# Mutating a minibinder against restriction endonuclease subunit S

The target is restriction endonuclease subunit S from Eubacteriales, possibly a single domain of it.

Target sequence: MFFSTSIAEKCDTGTFSQLIKETVGGDWGQEQPKGNYTSKVTCIRGTDIPALNLGSISAAPTRYILPKNLSSKRISADNIVVEISGGSPVQATGRVALIPDAVLAHHKEELICSNFCRVMNVRSEYLYFFFQYWTYLYRNGVMFNYENSSTGLKNFNFAAFVSEEKIQIPPIDIAKRFNAMLEPIYKEIFSVGFEIEKLGAARELLLPHLMLHDFSSR

Starting binder sequence: MVEEVVKELERILEVEGTKADEAFMRYIQNGDEEGFIEAAEEYLRKLKELRPTAKRDYRIVMRLL

Predicted complex (target, then binder):
Amino acid sequence: MFFSTSIAEKCDTGTFSQLIKETVGGDWGQEQPKGNYTSKVTCIRGTDIPALNLGSISAAPTRYILPKNLSSKRISADNIVVEISGGSPVQATGRVALIPDAVLAHHKEELICSNFCRVMNVRSEYLYFFFQYWTYLYRNGVMFNYENSSTGLKNFNFAAFVSEEKIQIPPIDIAKRFNAMLEPIYKEIFSVGFEIEKLGAARELLLPHLMLHDFSSR
Amino acid sequence: MVEEVVKELERILEVEGTKADEAFMRYIQNGDEEGFIEAAEEYLRKLKELRPTAKRDYRIVMRLL
Repeated sequence: MFFSTSIAEKCDTGTFSQLIKETVGGDWGQEQPKGNYTSKVTCIRGTDIPALNLGSISAAPTRYILPKNLSSKRISADNIVVEISGGSPVQATGRVALIPDAVLAHHKEELICSNFCRVMNVRSEYLYFFFQYWTYLYRNGVMFNYENSSTGLKNFNFAAFVSEEKIQIPPIDIAKRFNAMLEPIYKEIFSVGFEIEKLGAARELLLPHLMLHDFSSR
Repeated sequence: MVEEVVKELERILEVEGTKADEAFMRYIQNGDEEGFIEAAEEYLRKLKELRPTAKRDYRIVMRLL
């Protein structure tokens, strides 16, 4: 039998922590390979998050870490990177970037995050619900309530936010529907970002040719 | 060219992304599924329109090399 109920009546009040399977800390390593620091990675910093949300990973630095740290800390498809330390008076900490499989397929190096970030592995059925809800709260200034602020570097109280901020968690079939609706959008952001990267690289190839052309008497 | 495509991507994320975020919350809070579908589809449509522009600009640059 069919009946209509609001989605709010179908949701259970809960927290982000219910949807997180695990978290993994970052590693900064060495700028050059030295001794046992032989695993070459791209290391996502908090400052790289805005570019990632525009579909670009190209600014994130290359680092060299211990092999065991790569095996425990490598970013997998559909992980979310969150900034734990950073921000400014007008920029809250706690911003996030989603790392879809397209990024891993496109980018040749293994990915980790820095010590100022954390990686979240979220229940796959709730991935885009989680990311969208977090992004909404972030844009609306909620993360400012969860900062241990100082004049300089701010620290996001991750444990408090994920365990105390109440959210409306939908039934799993609705969460899967959010995945279906939102995944194409984020894939398209990276598709555009990859094309922009190609365009920028092509422009860099063109610049020396333009600089070698002198004004002729014509 | 690169800067113009980046600015347009930033505008789409700001305008359509914010609309999608707000429609997402209205759907969760009030059950407005149609509003969310419409906002999400418009967001995706705008992004898809931008990708061919970036490809065209790339082809122009490659012809100059």

Every structure and outcome here is a computational prediction, and none comes from a binding experiment.

## Contacts along the two helices

Trial 1 mutates the starting binder, the first parent, from V to L at position 5 and N to E at position 30. Predicted affinity is about the same, and the parent stays. L5 rests against target I196 just as the valine does, so its extra carbon finds little new to bury. Binder E30 only grazes target S6.

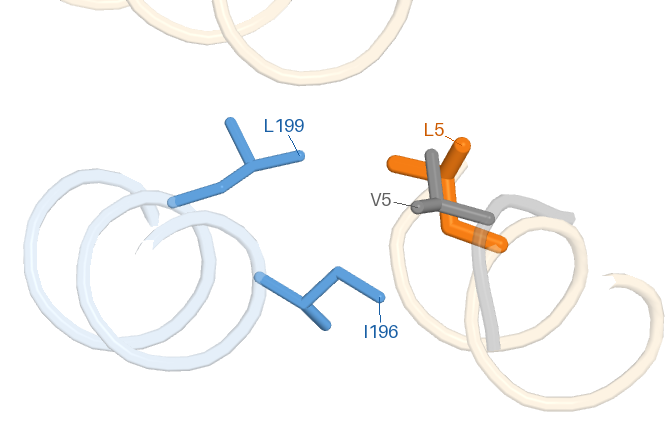
V to L at binder position 5 beside target I196 and L199, with the old side chain gray, the new one orange and target residues blue. The close-ups each come from a single predicted structure, whose polar contacts are dashed; only those that persist from model to model count as bonds in the text.

Trial 2 changes F to Y at position 36, L to N at position 47 and A to F at position 54. The calculation strongly disfavors this set, which is dropped. In the parent, binder F36 lies against target F178, M181 and L182, and binder L47 against target I185, E188 and I189. Polar groups may suit these largely greasy surfaces poorly, but the mutant cannot be placed reliably, so its contacts offer no explanation.

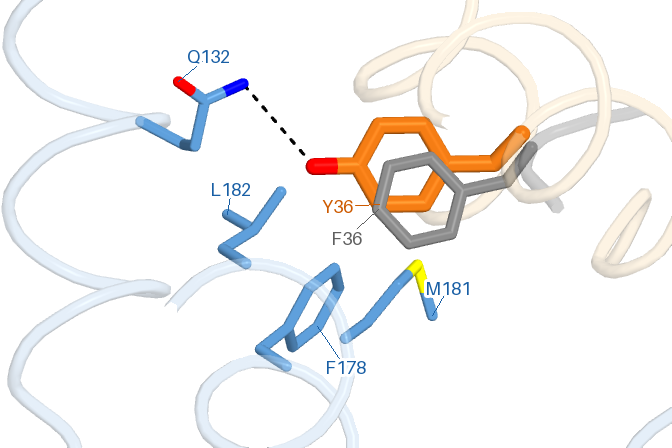
F to Y at binder position 36, with target Q132, F178, M181 and L182.

Trial 3 makes I to L at position 28 and A to V at position 40. Predicted affinity hardly moves, so neither is kept. The binder settles differently: L28 gives up target Q168 and F178 for I7 and Y133, and forms backbone hydrogen bonds with target residues 6 to 8. Binder V40 reaches target L182 and I185. However, binder E3 loses its salt bridge to target R203 and its neighbors lose contacts too, perhaps canceling the gains.

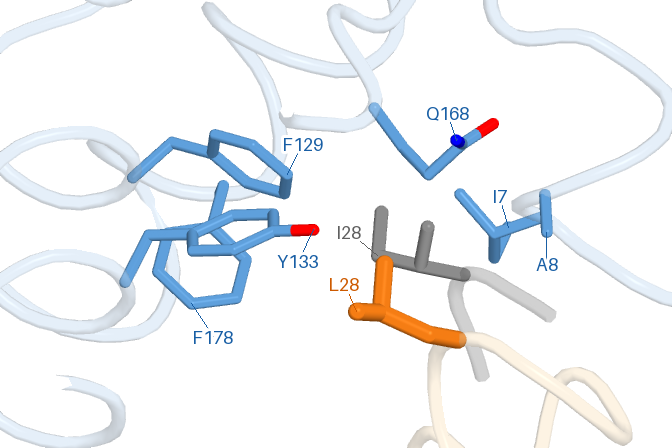
I to L at binder position 28, with target I7, A8, F129, Y133, Q168 and F178.

In trial 4, L to P at position 13 comes with L to V at position 47. Predicted affinity decreases, and the parent is retained. Binder L13 covers target L54 and I189, whereas proline only brushes L54 and lacks the backbone NH that a helix uses for hydrogen bonding. In a displaced binder, V47 meets target L54, I189 and V192 but leaves I185 and E188. Helix distortion is a plausible cause, though the two mutations are not separated.

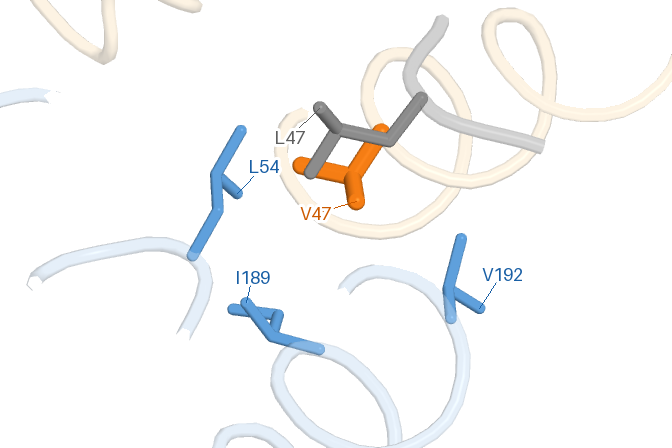
L to V at binder position 47, with the old binder laid onto the new pose and target L54, I189 and V192 drawn.

Trial 5 combines E to K at position 22, M to F at position 25 and L to R at position 44. The combination is disfavored by the calculation and set aside. Binder K22 loses a faint contact with target Y136, while F25 keeps methionine's partners, target Y133 and Y136. Binder L44 spans target P184, I185 and E188, but arginine retains only P184 and makes no salt bridge to the nearby glutamate. The lost hydrophobic cover may contribute.

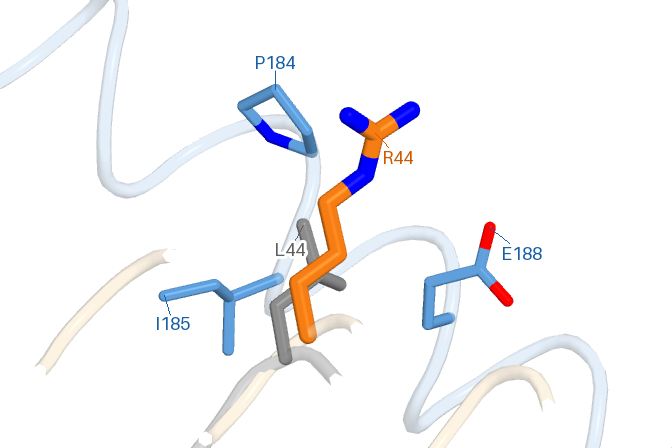
L to R at binder position 44, with target P184, I185 and E188.

## Helix 1 and the connecting loop

Trial 6 introduces E to Q at position 3 and F to Y at position 24. Predicted affinity falls sharply, and both are rejected. Neutral binder Q3 cannot form the salt bridge to target R203. Binder Y24 keeps the ring's contacts with target F129, Q132, Y133 and F178 and adds a hydrogen bond to the F129 backbone. That bond may not repay the cost of stripping water from a hydroxyl, although the missing salt bridge could also be responsible.

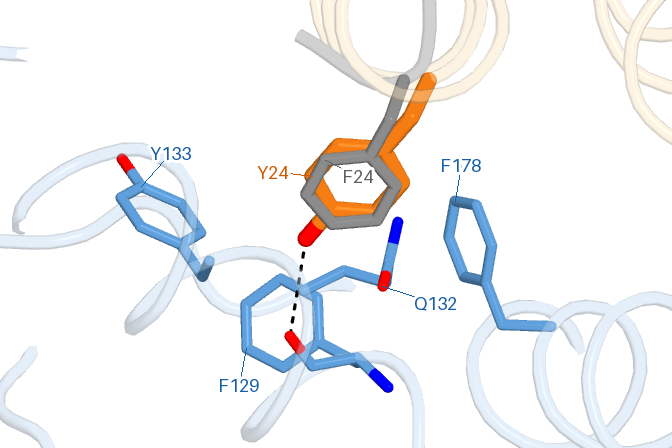
F to Y at binder position 24, with target F129, Q132, Y133 and F178.

Trial 7 changes L to F at position 9 and A to S at position 40. Predicted affinity increases, and this design becomes the parent. Binder L9 reaches target L54 and V192, and the phenyl ring extends this to I189, G193 and I196. Having no side chain, glycine leaves a hollow on a helix surface that a ring can occupy. Binder S40 skims target M181 and I185 much as alanine does, making F9 the likelier source of the gain.

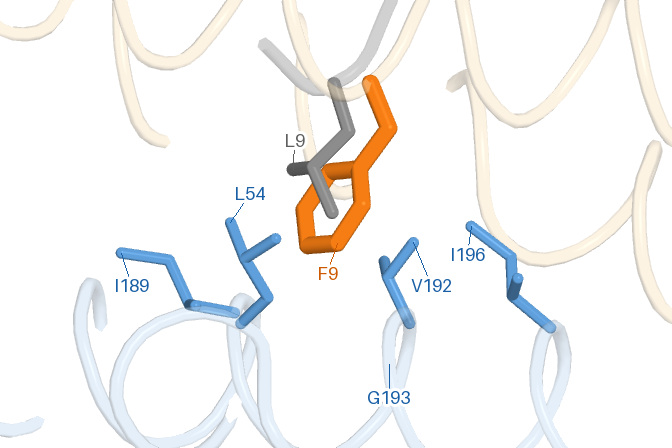
L to F at binder position 9, with target L54, I189, V192, G193 and I196.

Trial 8 pairs V to L at position 5 with I to A at position 28. The calculation disfavors the pair, leaving the parent in place. Binder L5 again simply keeps target I196. Binder I28 fits against target F129 and F178, but alanine is too short to reach them and only skirts target I7 and A8. Since L5 was tolerated in trial 1, the vacated space at position 28 probably matters more.

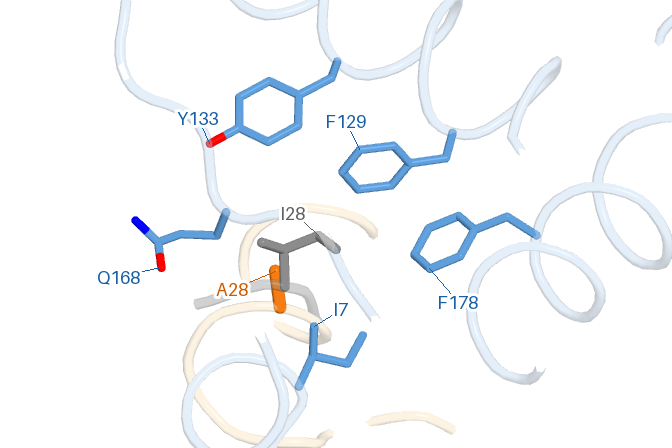
I to A at binder position 28, with target I7, F129, Y133, Q168 and F178.

In trial 9, the mutations are D to P at position 32 and L to I at position 64. Predicted affinity decreases, so neither carries forward. Binder P32, in the loop between the helices, makes a glancing contact with target T5, and binder I64 keeps leucine's contact with target L206. These contacts do not explain the loss, though both substitutions restrict the backbone.

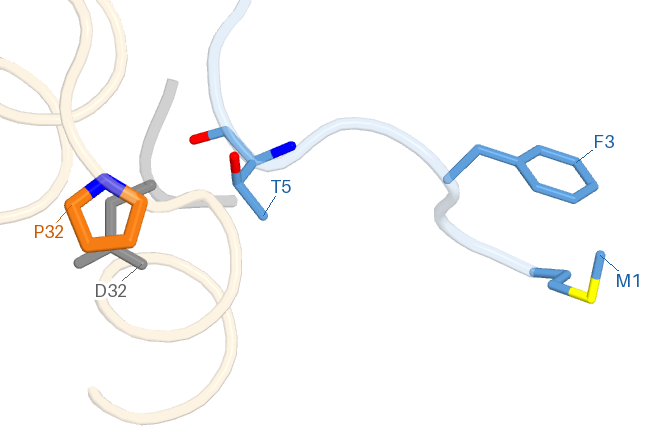
D to P at binder position 32, with target M1, F3 and T5.

Trial 10 makes Y to E at position 27, E to G at position 34 and L to V at position 44. It is heavily disfavored by the calculation and discarded. The ring of binder Y27 lies against target I7 and F178, and glutamate holds neither. Binder V44 keeps target I185 but falls short of P184 and E188. Binder position 34 stays away from the target, but glycine there may loosen helix 2. All three could contribute.

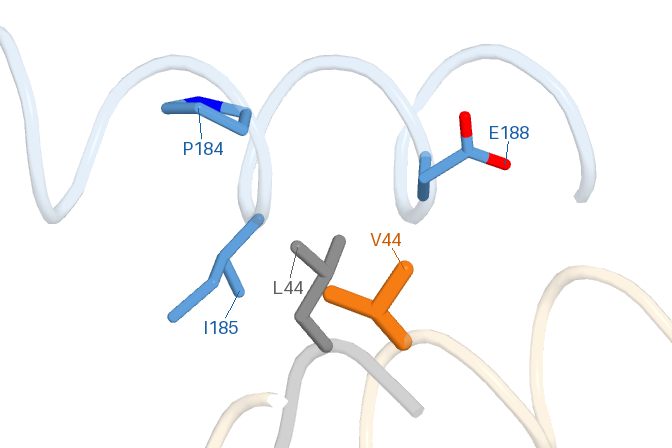
L to V at binder position 44, with target P184, I185 and E188.

Trial 11 changes F to M at position 9 and D to M at position 32. Predicted affinity goes down, and the parent stands. Binder M9 keeps target L54, I189 and V192 but loses G193 and I196, while position 32 has no lasting target contact before or after. As with leucine, an aliphatic chain seems to fill this site less completely than a ring, although losing binder D32 may also carry a cost.

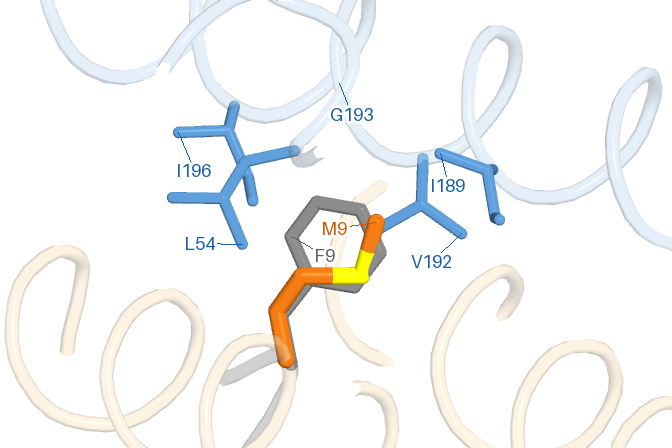
F to M at binder position 9, with target L54, I189, V192, G193 and I196.

## The patch around target F178

Trial 12 introduces L to F at position 13 and F to K at position 36. A large decrease in predicted affinity rules them out. Binder K36 abandons target F178, M181 and L182 for A180, and binder F13 trades target L54 for I185. The whole binder moves, and its F9 slips off target G193. A charged amine is costly to bury, which could explain the displacement, as could the added bulk at position 13.

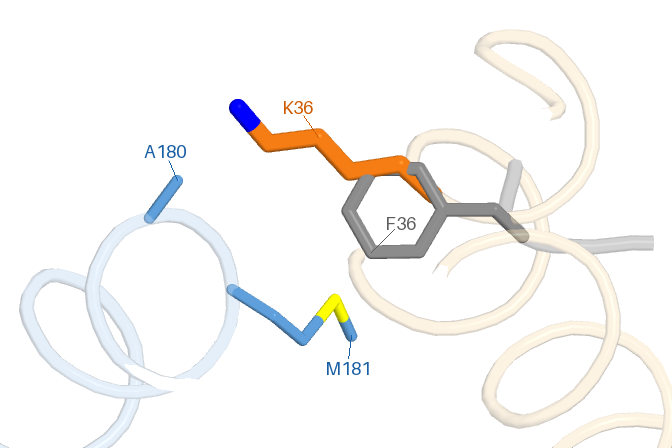
F to K at binder position 36, with the old binder laid onto the new pose and target A180 and M181 drawn.

Trial 13 combines F to Y at position 24, Y to E at position 27 and Y to Q at position 58. The calculation strongly disfavors it, and the parent is unchanged. Binder Y24 loses target F129 and Y133, binder E27 loses target F178 and scarcely reaches I7, and binder Q58 loses target A202. Y24 and E27 have now each appeared in two large decreases. Neither is tested alone, but the pattern suggests this patch resists added polarity.

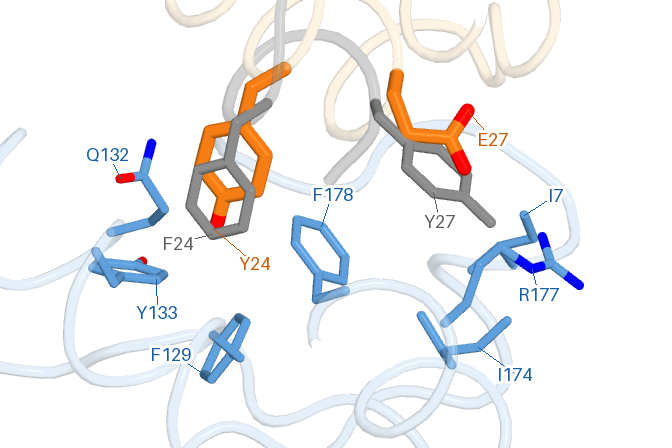
F to Y at binder position 24 and Y to E at position 27, with target I7, F129, Q132, Y133, I174, R177 and F178.

Trial 14 makes F to L at position 24 and E to R at position 34. Predicted affinity is essentially unchanged, so the parent is kept. Binder L24 holds target F129, Q132 and F178, and binder I28 picks up the Y133 contact that it releases. Binder R34 does not engage the target. Set beside the tyrosine variants, this suggests that being nonpolar matters more at position 24 than being aromatic.

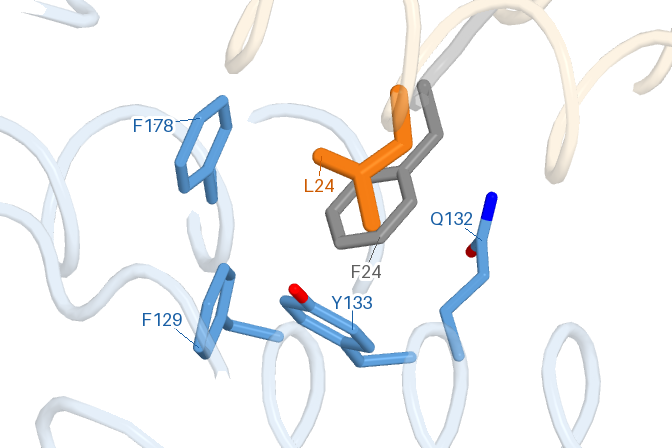
F to L at binder position 24, with target F129, Q132, Y133 and F178.

Trial 15 changes V to L at position 5, D to F at position 21 and I to E at position 60. The calculation favors this design, making it the new parent. Binder D21 forms a salt bridge with target R139. Phenylalanine gives that up and nestles among target F129, Q132, Y133, Y136 and F178, while binder F24 cedes target Q132 and Y133. Binder L5 touches the target only lightly, and E60 has no stable contact. The mutations are not isolated, but burying a ring among aromatics plausibly outweighs an ion pair that competes with water.

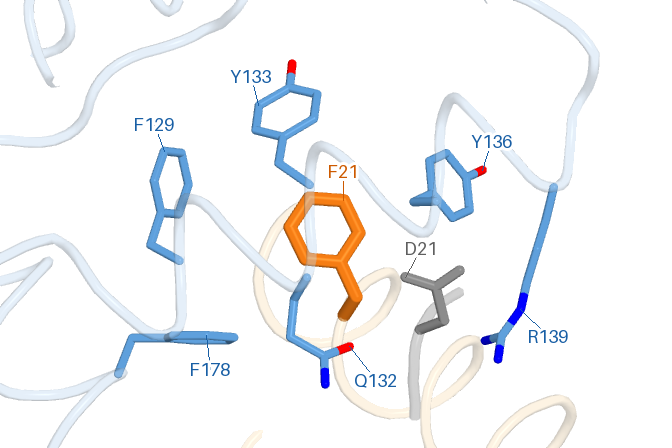
D to F at binder position 21, with target F129, Q132, Y133, Y136, R139 and F178.

## The rim of the interface and helix 2

Trial 16 brings N to E at position 30 together with P to A at position 52. Predicted affinity rises, and both pass into the parent. Neither position contacts the target consistently, before or after. Binder A54 gains target E195, while binder R51 loses that contact and a hydrogen bond to target S191, so contacts do not account for the gain. E30 brought no evident benefit in trial 1, and one inference is that replacing proline steadies helix 2.

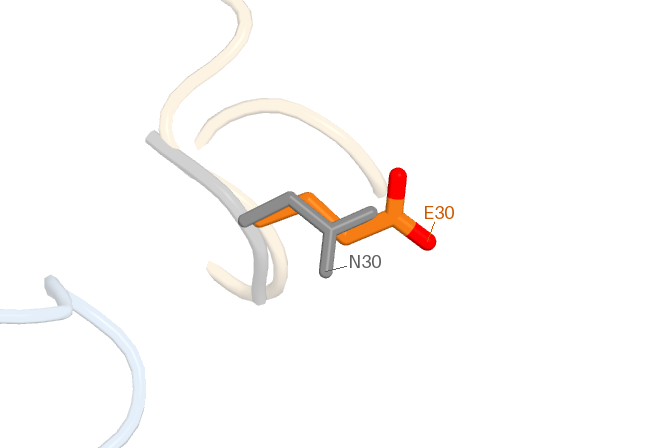
N to E at binder position 30, with no target residue close enough to be drawn.

Trial 17 makes F to P at position 9, F to A at position 21 and L to W at position 47. These are disfavored by the calculation and not retained. Binder P9 loses all the ring's contacts, and binder A21 touches only target T135 and Y136. Binder W47 swaps target E188 for L54 as the binder repositions. Emptying two hydrophobic sites is a likely cause, and it obscures whatever tryptophan does.

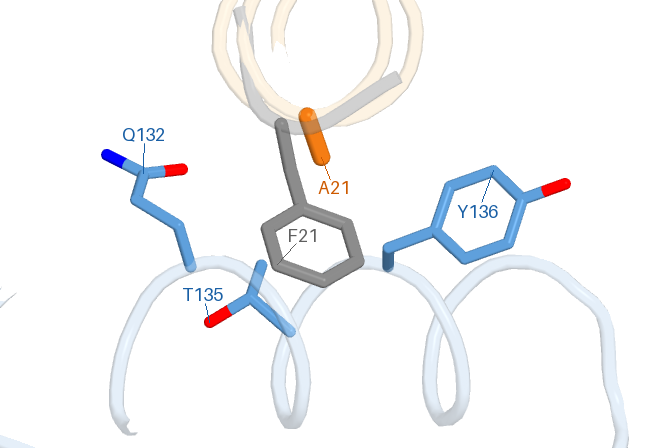
F to A at binder position 21, with the old binder laid onto the new pose and target Q132, T135 and Y136 drawn.

Trial 18 changes Y to F at position 43 and L to M at position 64. The calculation shows no clear preference, and the parent remains. Binder F43 still leans on target I185, and binder M64 on target L206. The tyrosine hydroxyl appears dispensable, and methionine seems an adequate substitute for leucine here.

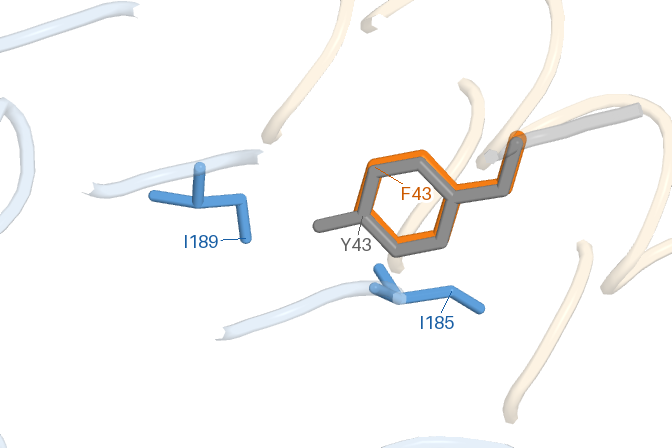
Y to F at binder position 43, with target I185 and I189.

## What the target asks of a binder

The best design comes from trial 16 and carries the mutations of trials 7, 15 and 16. Its predicted affinity is far higher than the starting binder's, and its interface is modeled with confidence.

Final binder sequence: MVEELVKEFERILEVEGTKAFEAFMRYIQEGDEEGFIEASEEYLRKLKELRATAKRDYREVMRLL

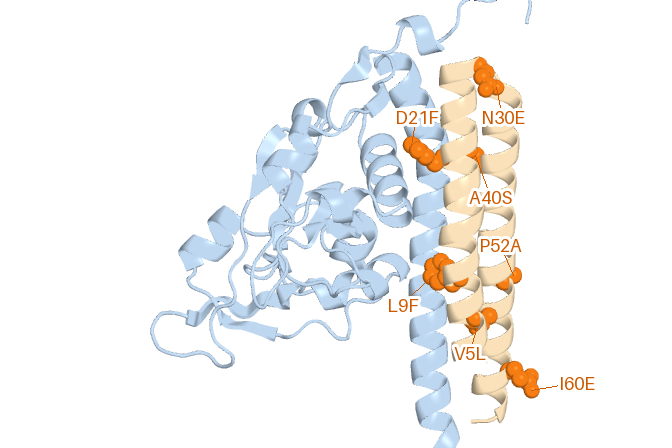
The whole final complex, with the target pale blue, the binder pale orange and side chains that differ from the start as orange spheres.

The predictions favor broad hydrophobic coverage, with phenylalanine at two binder positions: 9, over target G193 and its aliphatic neighbors, and 21, in the aromatic cluster around target Y133 and Y136. Around target I7 and F178, they favor F or L at binder position 24, the ring of Y27, I or L at position 28, and F36. Binder L13, L44 and L47 cover the target helix from P184 to I189, and binder Y58, V61 and L64 continue the strip to target L206. Salt bridges from binder E3, E33 and R51 to target R203, R177 and E188, respectively, accompany this core.

The calculation tends to disfavor added charge or hydroxyls within the hydrophobic core, shortened side chains at binder positions 9, 21, 28 and 44, and proline or glycine introduced into the helices. Loop residue D32 of the binder may also be worth keeping. Because every trial combines mutations, these position-by-position preferences remain inferences from the predictions.